# Antibody variants at the surface of a Cellvibrio DUF1150 protein

The starting design is an antibody Fv modelled against a DUF1150 family protein from an unclassified Cellvibrio. Its heavy chain (HC) and light chain (LC) are numbered sequentially, not by an antibody convention.

Target: MSESITYALKVIPDDKEIPCHLSELKKDDLFYLVQASKKSELLVATDNAFQSNVNGQTIWSIPHEAHA

Starting design: VH: EVQLVESGGGLVQPGGSLRLSCAASGFSFDLSTMNWVRQAPGKGLEWVGEILDEGFGYTTHYAESVKGRFTISRDDSKNSLYLQMNSLKTEDTAVYYCARKPPYIFTAGQFIMINSPWGQGTTVTVSS VL: DIVMTQTPLSLSVTPGQPASISCKSSQSLLAGLWRNLLNWVLQKPGQSPQRLIYEASNRLSGVPDRFSGSGSGTDFTLKISRVEAEDVGVYYCMQTLSPWTFGQGTKLEIK

A model of the two together, with the target as the first chain:
């Protein structure tokens, strides 16, 4: 199975979207996740992105909810 | 561990009022959207309403069947959710559950739902 | 409101045999371009509802692997590969794309 690269489109004022790495997301940021050219629904970060180490590999995670 | 404990149910006459409470622990209540769900005797589950967190202005939404009669509120300092029920009808007879909207973590290319158990429920009986 | 329709409404199964429950939604539950916001919930006799499956196919921790969910868009299925006595109860599909709505429930019994 192929692996997909996931990044975020962070929403800023005037409905502009800025591509960014997951590690740049902060609590209350509005964003979309993009994987294999597919965009998620609008999300809100419920906490800052955080990192962990899994089998020697850095993994970035983002807690979130769907934006109402 | 996540816990939700509903209370305040009882027997009430049609047209009466009742206030339900839900005590929360084991999670960041102040960052959570909370819901009320009910189940009439022998019937299925029915969503009653929700209240969002402070970051969303504590916005509420209600099922049409209860709109104008029920009010959801919360007190984040007490980790408590409330349901004020006015102008009660016999069709409001049900077990009332509070429920957390499950948060997610996106990690390693996957969406992981954080387990969010329902409370045990409190019974409201509206009867003449 | 998104209407959720389950079939069958009642199911009687010999222990060890498979069971299958269908759920259809009145509109697509696809959020964004890839997430199906469909849960399966079990309510055992005398107990509160508990989630089994989220996003159509993901088992929650502690849910046995004999439970599997599938489907996309408007058509979803819950399968139990080998029904056990502890599986009795009422199964609901539940959409979370908008204000929650539930199917009518499917009562699973052992015969």

CDR-H3 lies along a target strand, with HC Y104 and F106 pairing backbone to backbone with target H64 and I62. The HC F106 ring sits among target T6, L22 and L33, while HC F111 covers target L33 and H64. CDR-L1 meets the target loop from K38 to E41, where LC R35 forms a salt bridge with E41. Elsewhere, HC L31 rests against target K27, and HC F56 against target V44 and H67.

All structures and binding outcomes here are computer predictions, not measurements. Each mutant is compared with the parent sequence, the best design up to that point.

## 1. HC P103Q and HC T107I

With HC P103Q and T107I together, the mutant ranks worse. P103 only grazes target H64 and E65, whereas T107 hydrogen-bonds to target S61. Isoleucine has no hydroxyl to offer that serine, a plausible cost, but the mutant cannot be placed reliably and this comparison does not separate the substitutions.

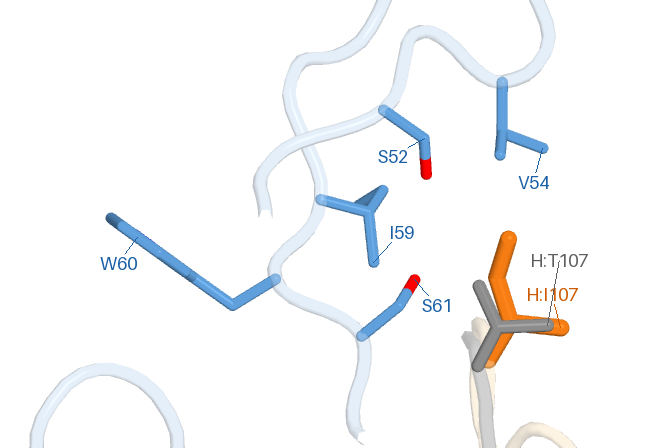
HC T107I near target I59, W60 and S61, with the old side chain gray, the new one orange and target residues blue. Here and below, any dashes link polar atoms that lie close in one sampled model; the text counts only contacts that most of the models share.

## 2. LC L33F

LC L33F ranks worse than the parent sequence. The leucine lies against target K38 and shares a backbone hydrogen bond with target K39. A larger, rigid ring may fit this loop poorly, although there is no dependable structure to confirm it.

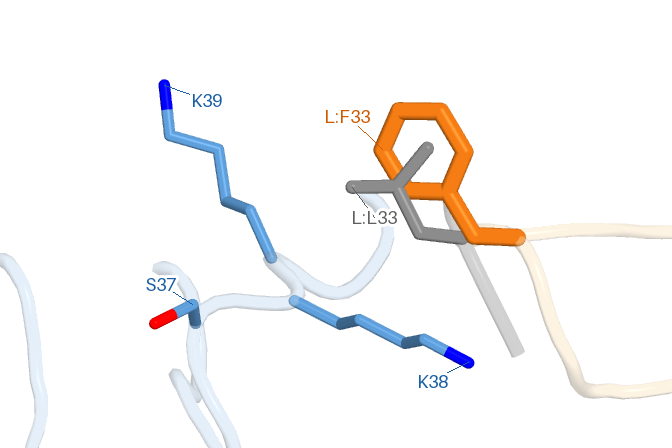
LC L33F beside target S37, K38 and K39.

## 3. HC F111M

The substitution HC F111M gives a worse ranking. Phenylalanine presents a flat face to target L33 and H64, which flexible methionine may not reproduce. The mutant's own contacts remain uncertain.

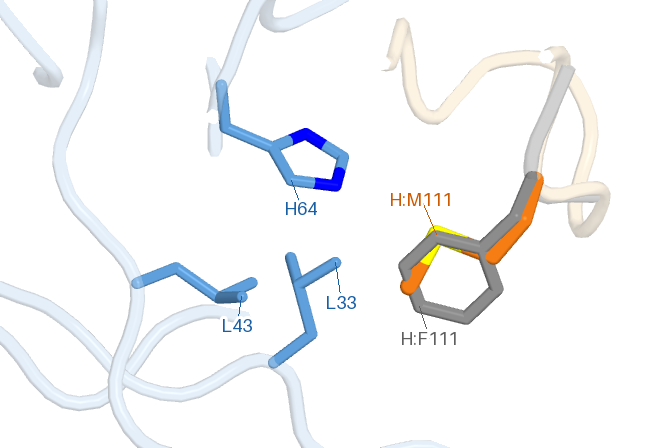
HC F111M with target L33, L43 and H64.

## 4. HC P103Q and LC G32N

Combining HC P103Q with LC G32N ranks better, and this mutant becomes the parent sequence. Both original residues only skim the target. HC Q103 now hydrogen-bonds to target T46 and touches E65, while LC N32 bonds to the backbone of target K39 and rests on S40. Some contacts disappear, including the backbone bond from LC L33 to target K39.

The amides appear to suit these polar surfaces, though neither can be credited alone. Because HC P103Q is tolerated here, HC T107I is the likelier liability in mutant 1.

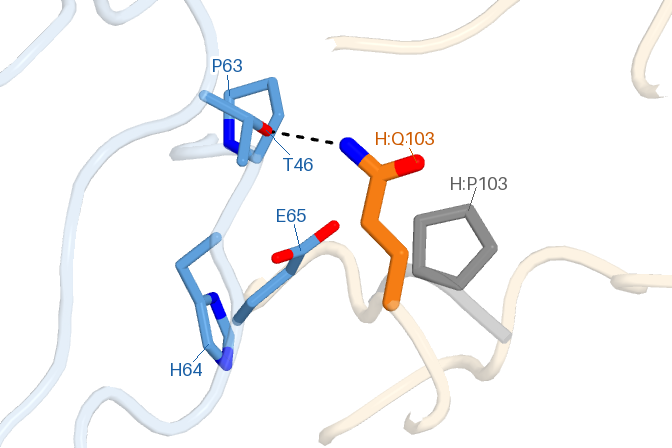
HC P103Q among target T46, P63, H64 and E65.

## 5. HC G55K

HC G55K ranks better and is carried forward. Glycine at this CDR-H2 position scarcely reaches target H67, whereas lysine lies against target V44. The hydrocarbon portion of its long side chain probably supplies nonpolar contact that glycine cannot.

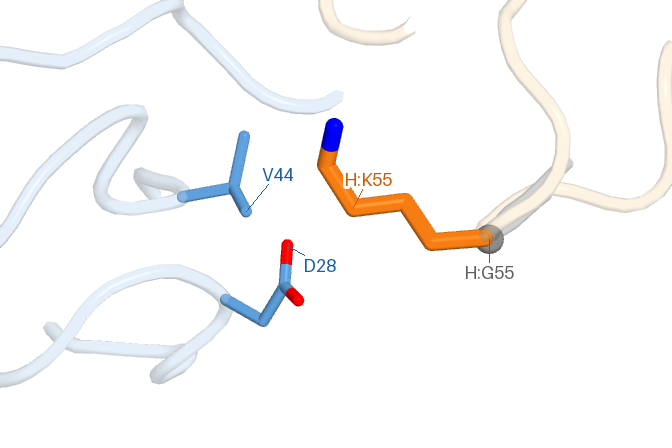
HC G55K near target D28 and V44, with the old binder superimposed on the new pose.

## 6. LC N32V

The ranking is far worse with LC N32V. In the parent sequence, asparagine hydrogen-bonds to the backbone of target K39 and S40. Valine still touches S40 but has no polar side-chain group, and neighbouring LC L33 loses its contacts with target K38, K39 and S40. This suggests that the amide holds CDR-L1 against the target loop. A new bond from HC K55 to the target D28 backbone does not compensate.

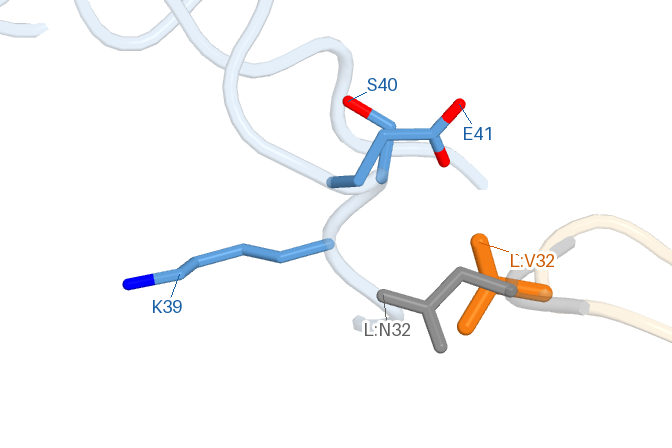
LC N32V beside target K39, S40 and E41.

## 7. LC W34D

LC W34D ranks far better and joins the parent sequence. The tryptophan, broadly engaged in the starting design, by now only brushes target K38. Aspartate forms a salt bridge with that lysine, so the likely gain is a complementary charge in place of an underused ring. Elsewhere, HC L31 reaches target T46, and HC Q103 moves its hydrogen bond from target T46 to E65.

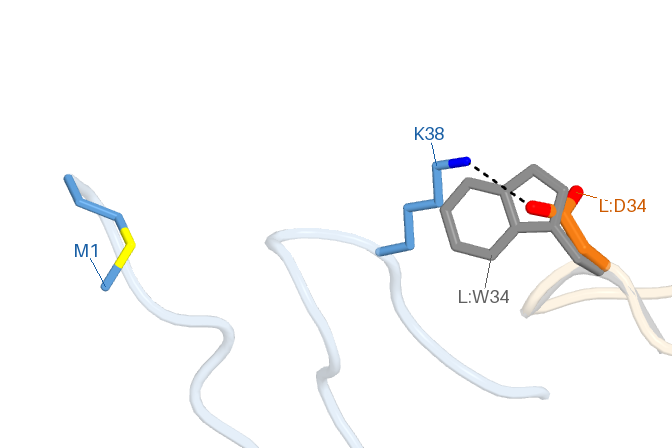
LC W34D with target M1 and K38.

## 8. HC F106W

Enlarging the CDR-H3 ring through HC F106W ranks worse. Tryptophan keeps the backbone pairing with target I62 and the contacts with T6 and L33, but leaves target L22 and leans on Q35 and I62. The HC G109 backbone also loses its bond to target Q35. The indole may be too large to sit as phenylalanine does.

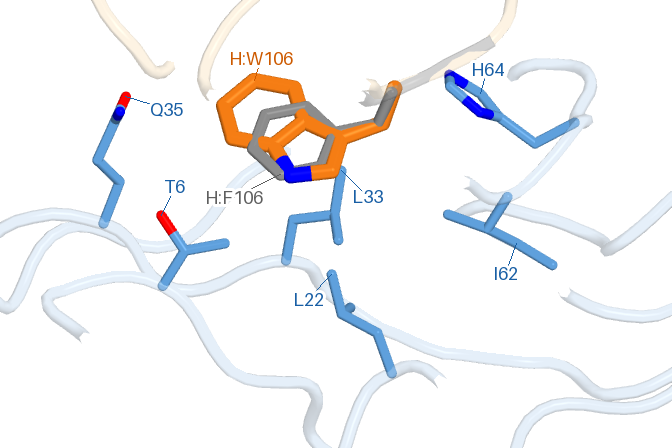
HC F106W among target T6, L22, L33, Q35 and I62.

## 9. HC K101V

The HC K101V mutant ranks worse. Valine preserves contact with target E65 but loses the lysine's hydrogen bond to the target A66 backbone. HC Q103 also turns from target E65 to T46. These losses appear to outweigh a new salt bridge between HC R100 and target E65.

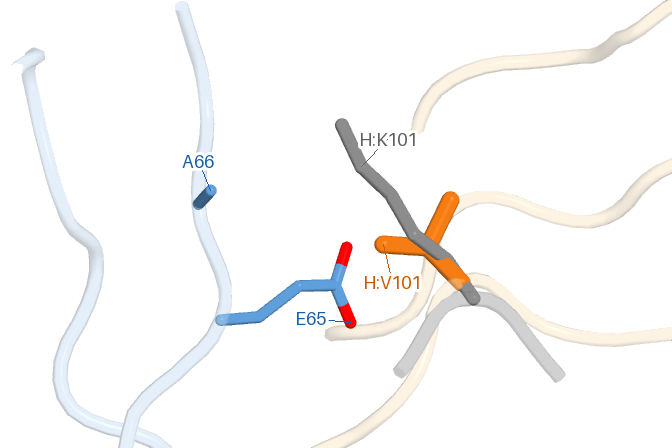
HC K101V beside target E65 and A66.

## 10. HC F106V and LC N32Y

Together, HC F106V and LC N32Y rank far worse. No trustworthy arrangement emerges, so any explanation rests on the parent sequence. Valine probably underfills the space among target T6, L22 and L33, and tyrosine may be too bulky to replace asparagine's bond to the target K39 backbone. Either or both could be responsible.

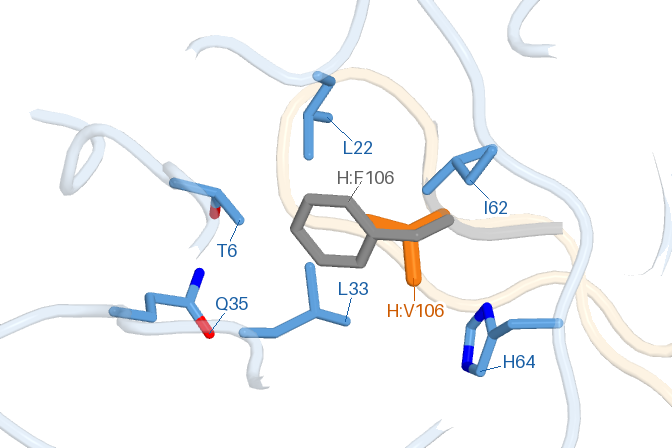
HC F106V among target T6, L22, L33, Q35 and I62.

## 11. HC Q103K

HC Q103K ranks worse. Lysine stays against target T46 but gives up glutamine's hydrogen bond to target E65. HC T33 also loses its bonds to that glutamate, and the like-charged HC D53 comes close to it. Although a positive charge might seem suited to E65, the substitution apparently disrupts the polar network around it.

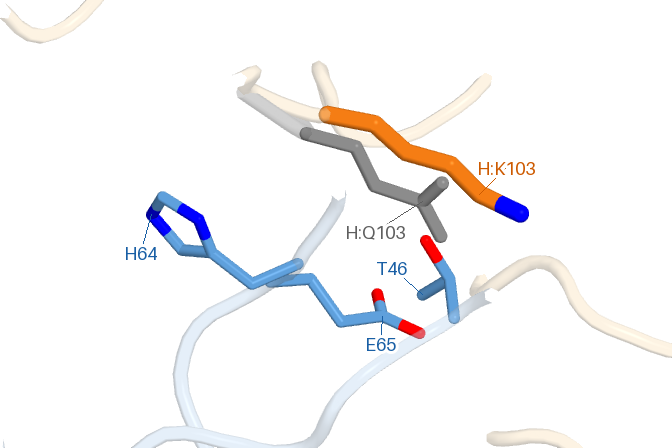
HC Q103K near target T46, H64 and E65.

## 12. LC N32S

A worse ranking follows LC N32S. Serine keeps contact with target S40 but bonds to the backbone of E41 instead of K39. The bonds from HC Q103 to target E65 and from HC G109 to target Q35 also disappear. Polarity alone thus seems insufficient at this position, where asparagine's reach and geometry may matter too.

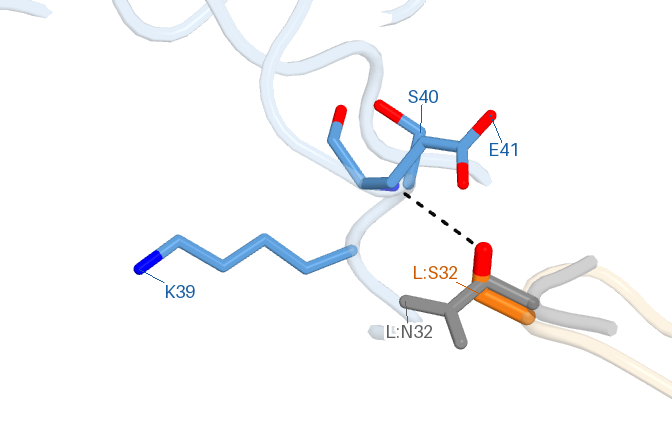
LC N32S beside target K39, S40 and E41.

## 13. HC S28M and HC F106P

The mutant carrying HC S28M and F106P ranks far worse, and its position on the target is unresolved. Methionine lacks the hydroxyl with which serine bonds to target K27. Proline removes the aromatic ring and has no backbone amide hydrogen, which could break the pairing with target I62. The cost of each substitution is unknown.

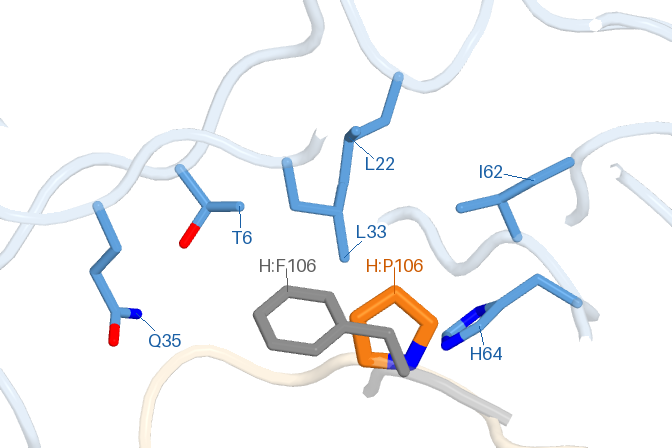
HC F106P among target T6, L22, L33, Q35 and I62.

## 14. HC P102Y

HC P102Y leaves the ranking about the same and is not retained. Proline has only marginal contact with target E65, while tyrosine rests on target A66. Target E65 gains bonds with HC S32 and R100 but loses bonds with HC T33 and Q103, so the changes may simply cancel.

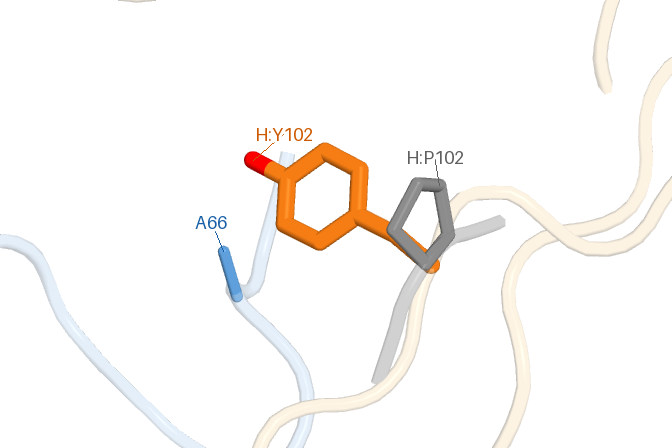
HC P102Y next to target A66.

## 15. HC L31A

HC L31A ranks better and is kept. Leucine contacts target K27, D28 and T46, whereas alanine touches only T46. Neighbouring HC D30, however, gains a salt bridge with target K27, suggesting that the smaller side chain makes room for the charged pair.

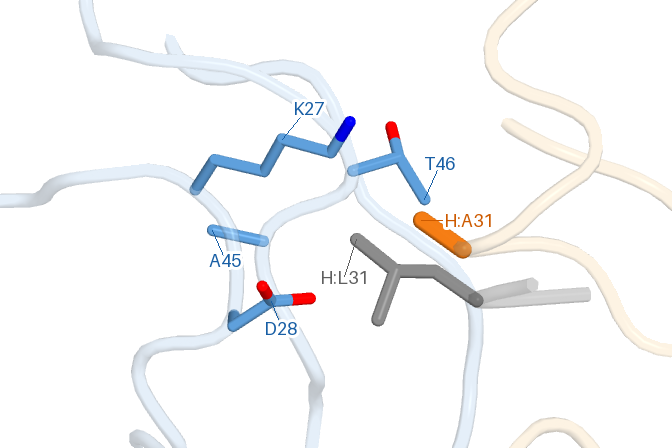
HC L31A near target K27, D28, A45 and T46.

## The final design and what the target favors

Mutant 15 is the best design overall. It carries HC L31A, G55K and P103Q with LC G32N and W34D, ranks far better than the start, and has a confidently predicted interface.

Final design: VH: EVQLVESGGGLVQPGGSLRLSCAASGFSFDASTMNWVRQAPGKGLEWVGEILDEKFGYTTHYAESVKGRFTISRDDSKNSLYLQMNSLKTEDTAVYYCARKPQYIFTAGQFIMINSPWGQGTTVTVSS VL: DIVMTQTPLSLSVTPGQPASISCKSSQSLLANLDRNLLNWVLQKPGQSPQRLIYEASNRLSGVPDRFSGSGSGTDFTLKISRVEAEDVGVYYCMQTLSPWTFGQGTKLEIK

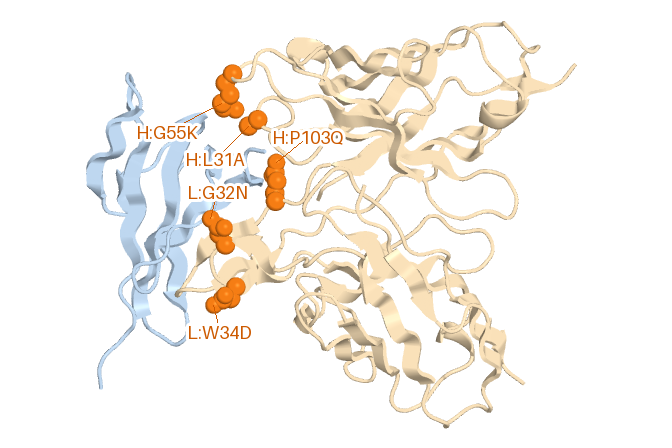
The final complex, with the target pale blue, the binder pale orange and side chains that differ from the start as orange spheres.

The predictions favor a CDR-H3 that pairs with the target strand through the backbones of HC Y104 and F106. Phenylalanine is preferred at HC 106, against target T6, L22 and L33, and at HC 111, against target L33 and H64. A hydroxyl at HC 107 probably suits target S61. Nearby, HC T33 and Q103 bond to target E65, and HC K101 reaches the target A66 backbone.

Around this core, predicted binding benefits from well-placed polar groups and complementary charges. The target loop from K38 to E41 favors asparagine at LC 32, leucine at LC 33 and an acid at LC 34, with LC R35 pairing with target E41. Lysine at HC 55 lies on target V44 and, in the final model, forms a salt bridge with target D28. A small residue at HC 31 appears to let HC D30 meet target K27.

The predictions disfavor larger rings at HC 106 and LC 33, methionine at HC 111, valine at HC 101 and lysine at HC 103. The largest setbacks accompany valine at LC 32 and the paired substitutions that remove the HC F106 ring, so the modelled interface argues most strongly for keeping that asparagine and that phenylalanine.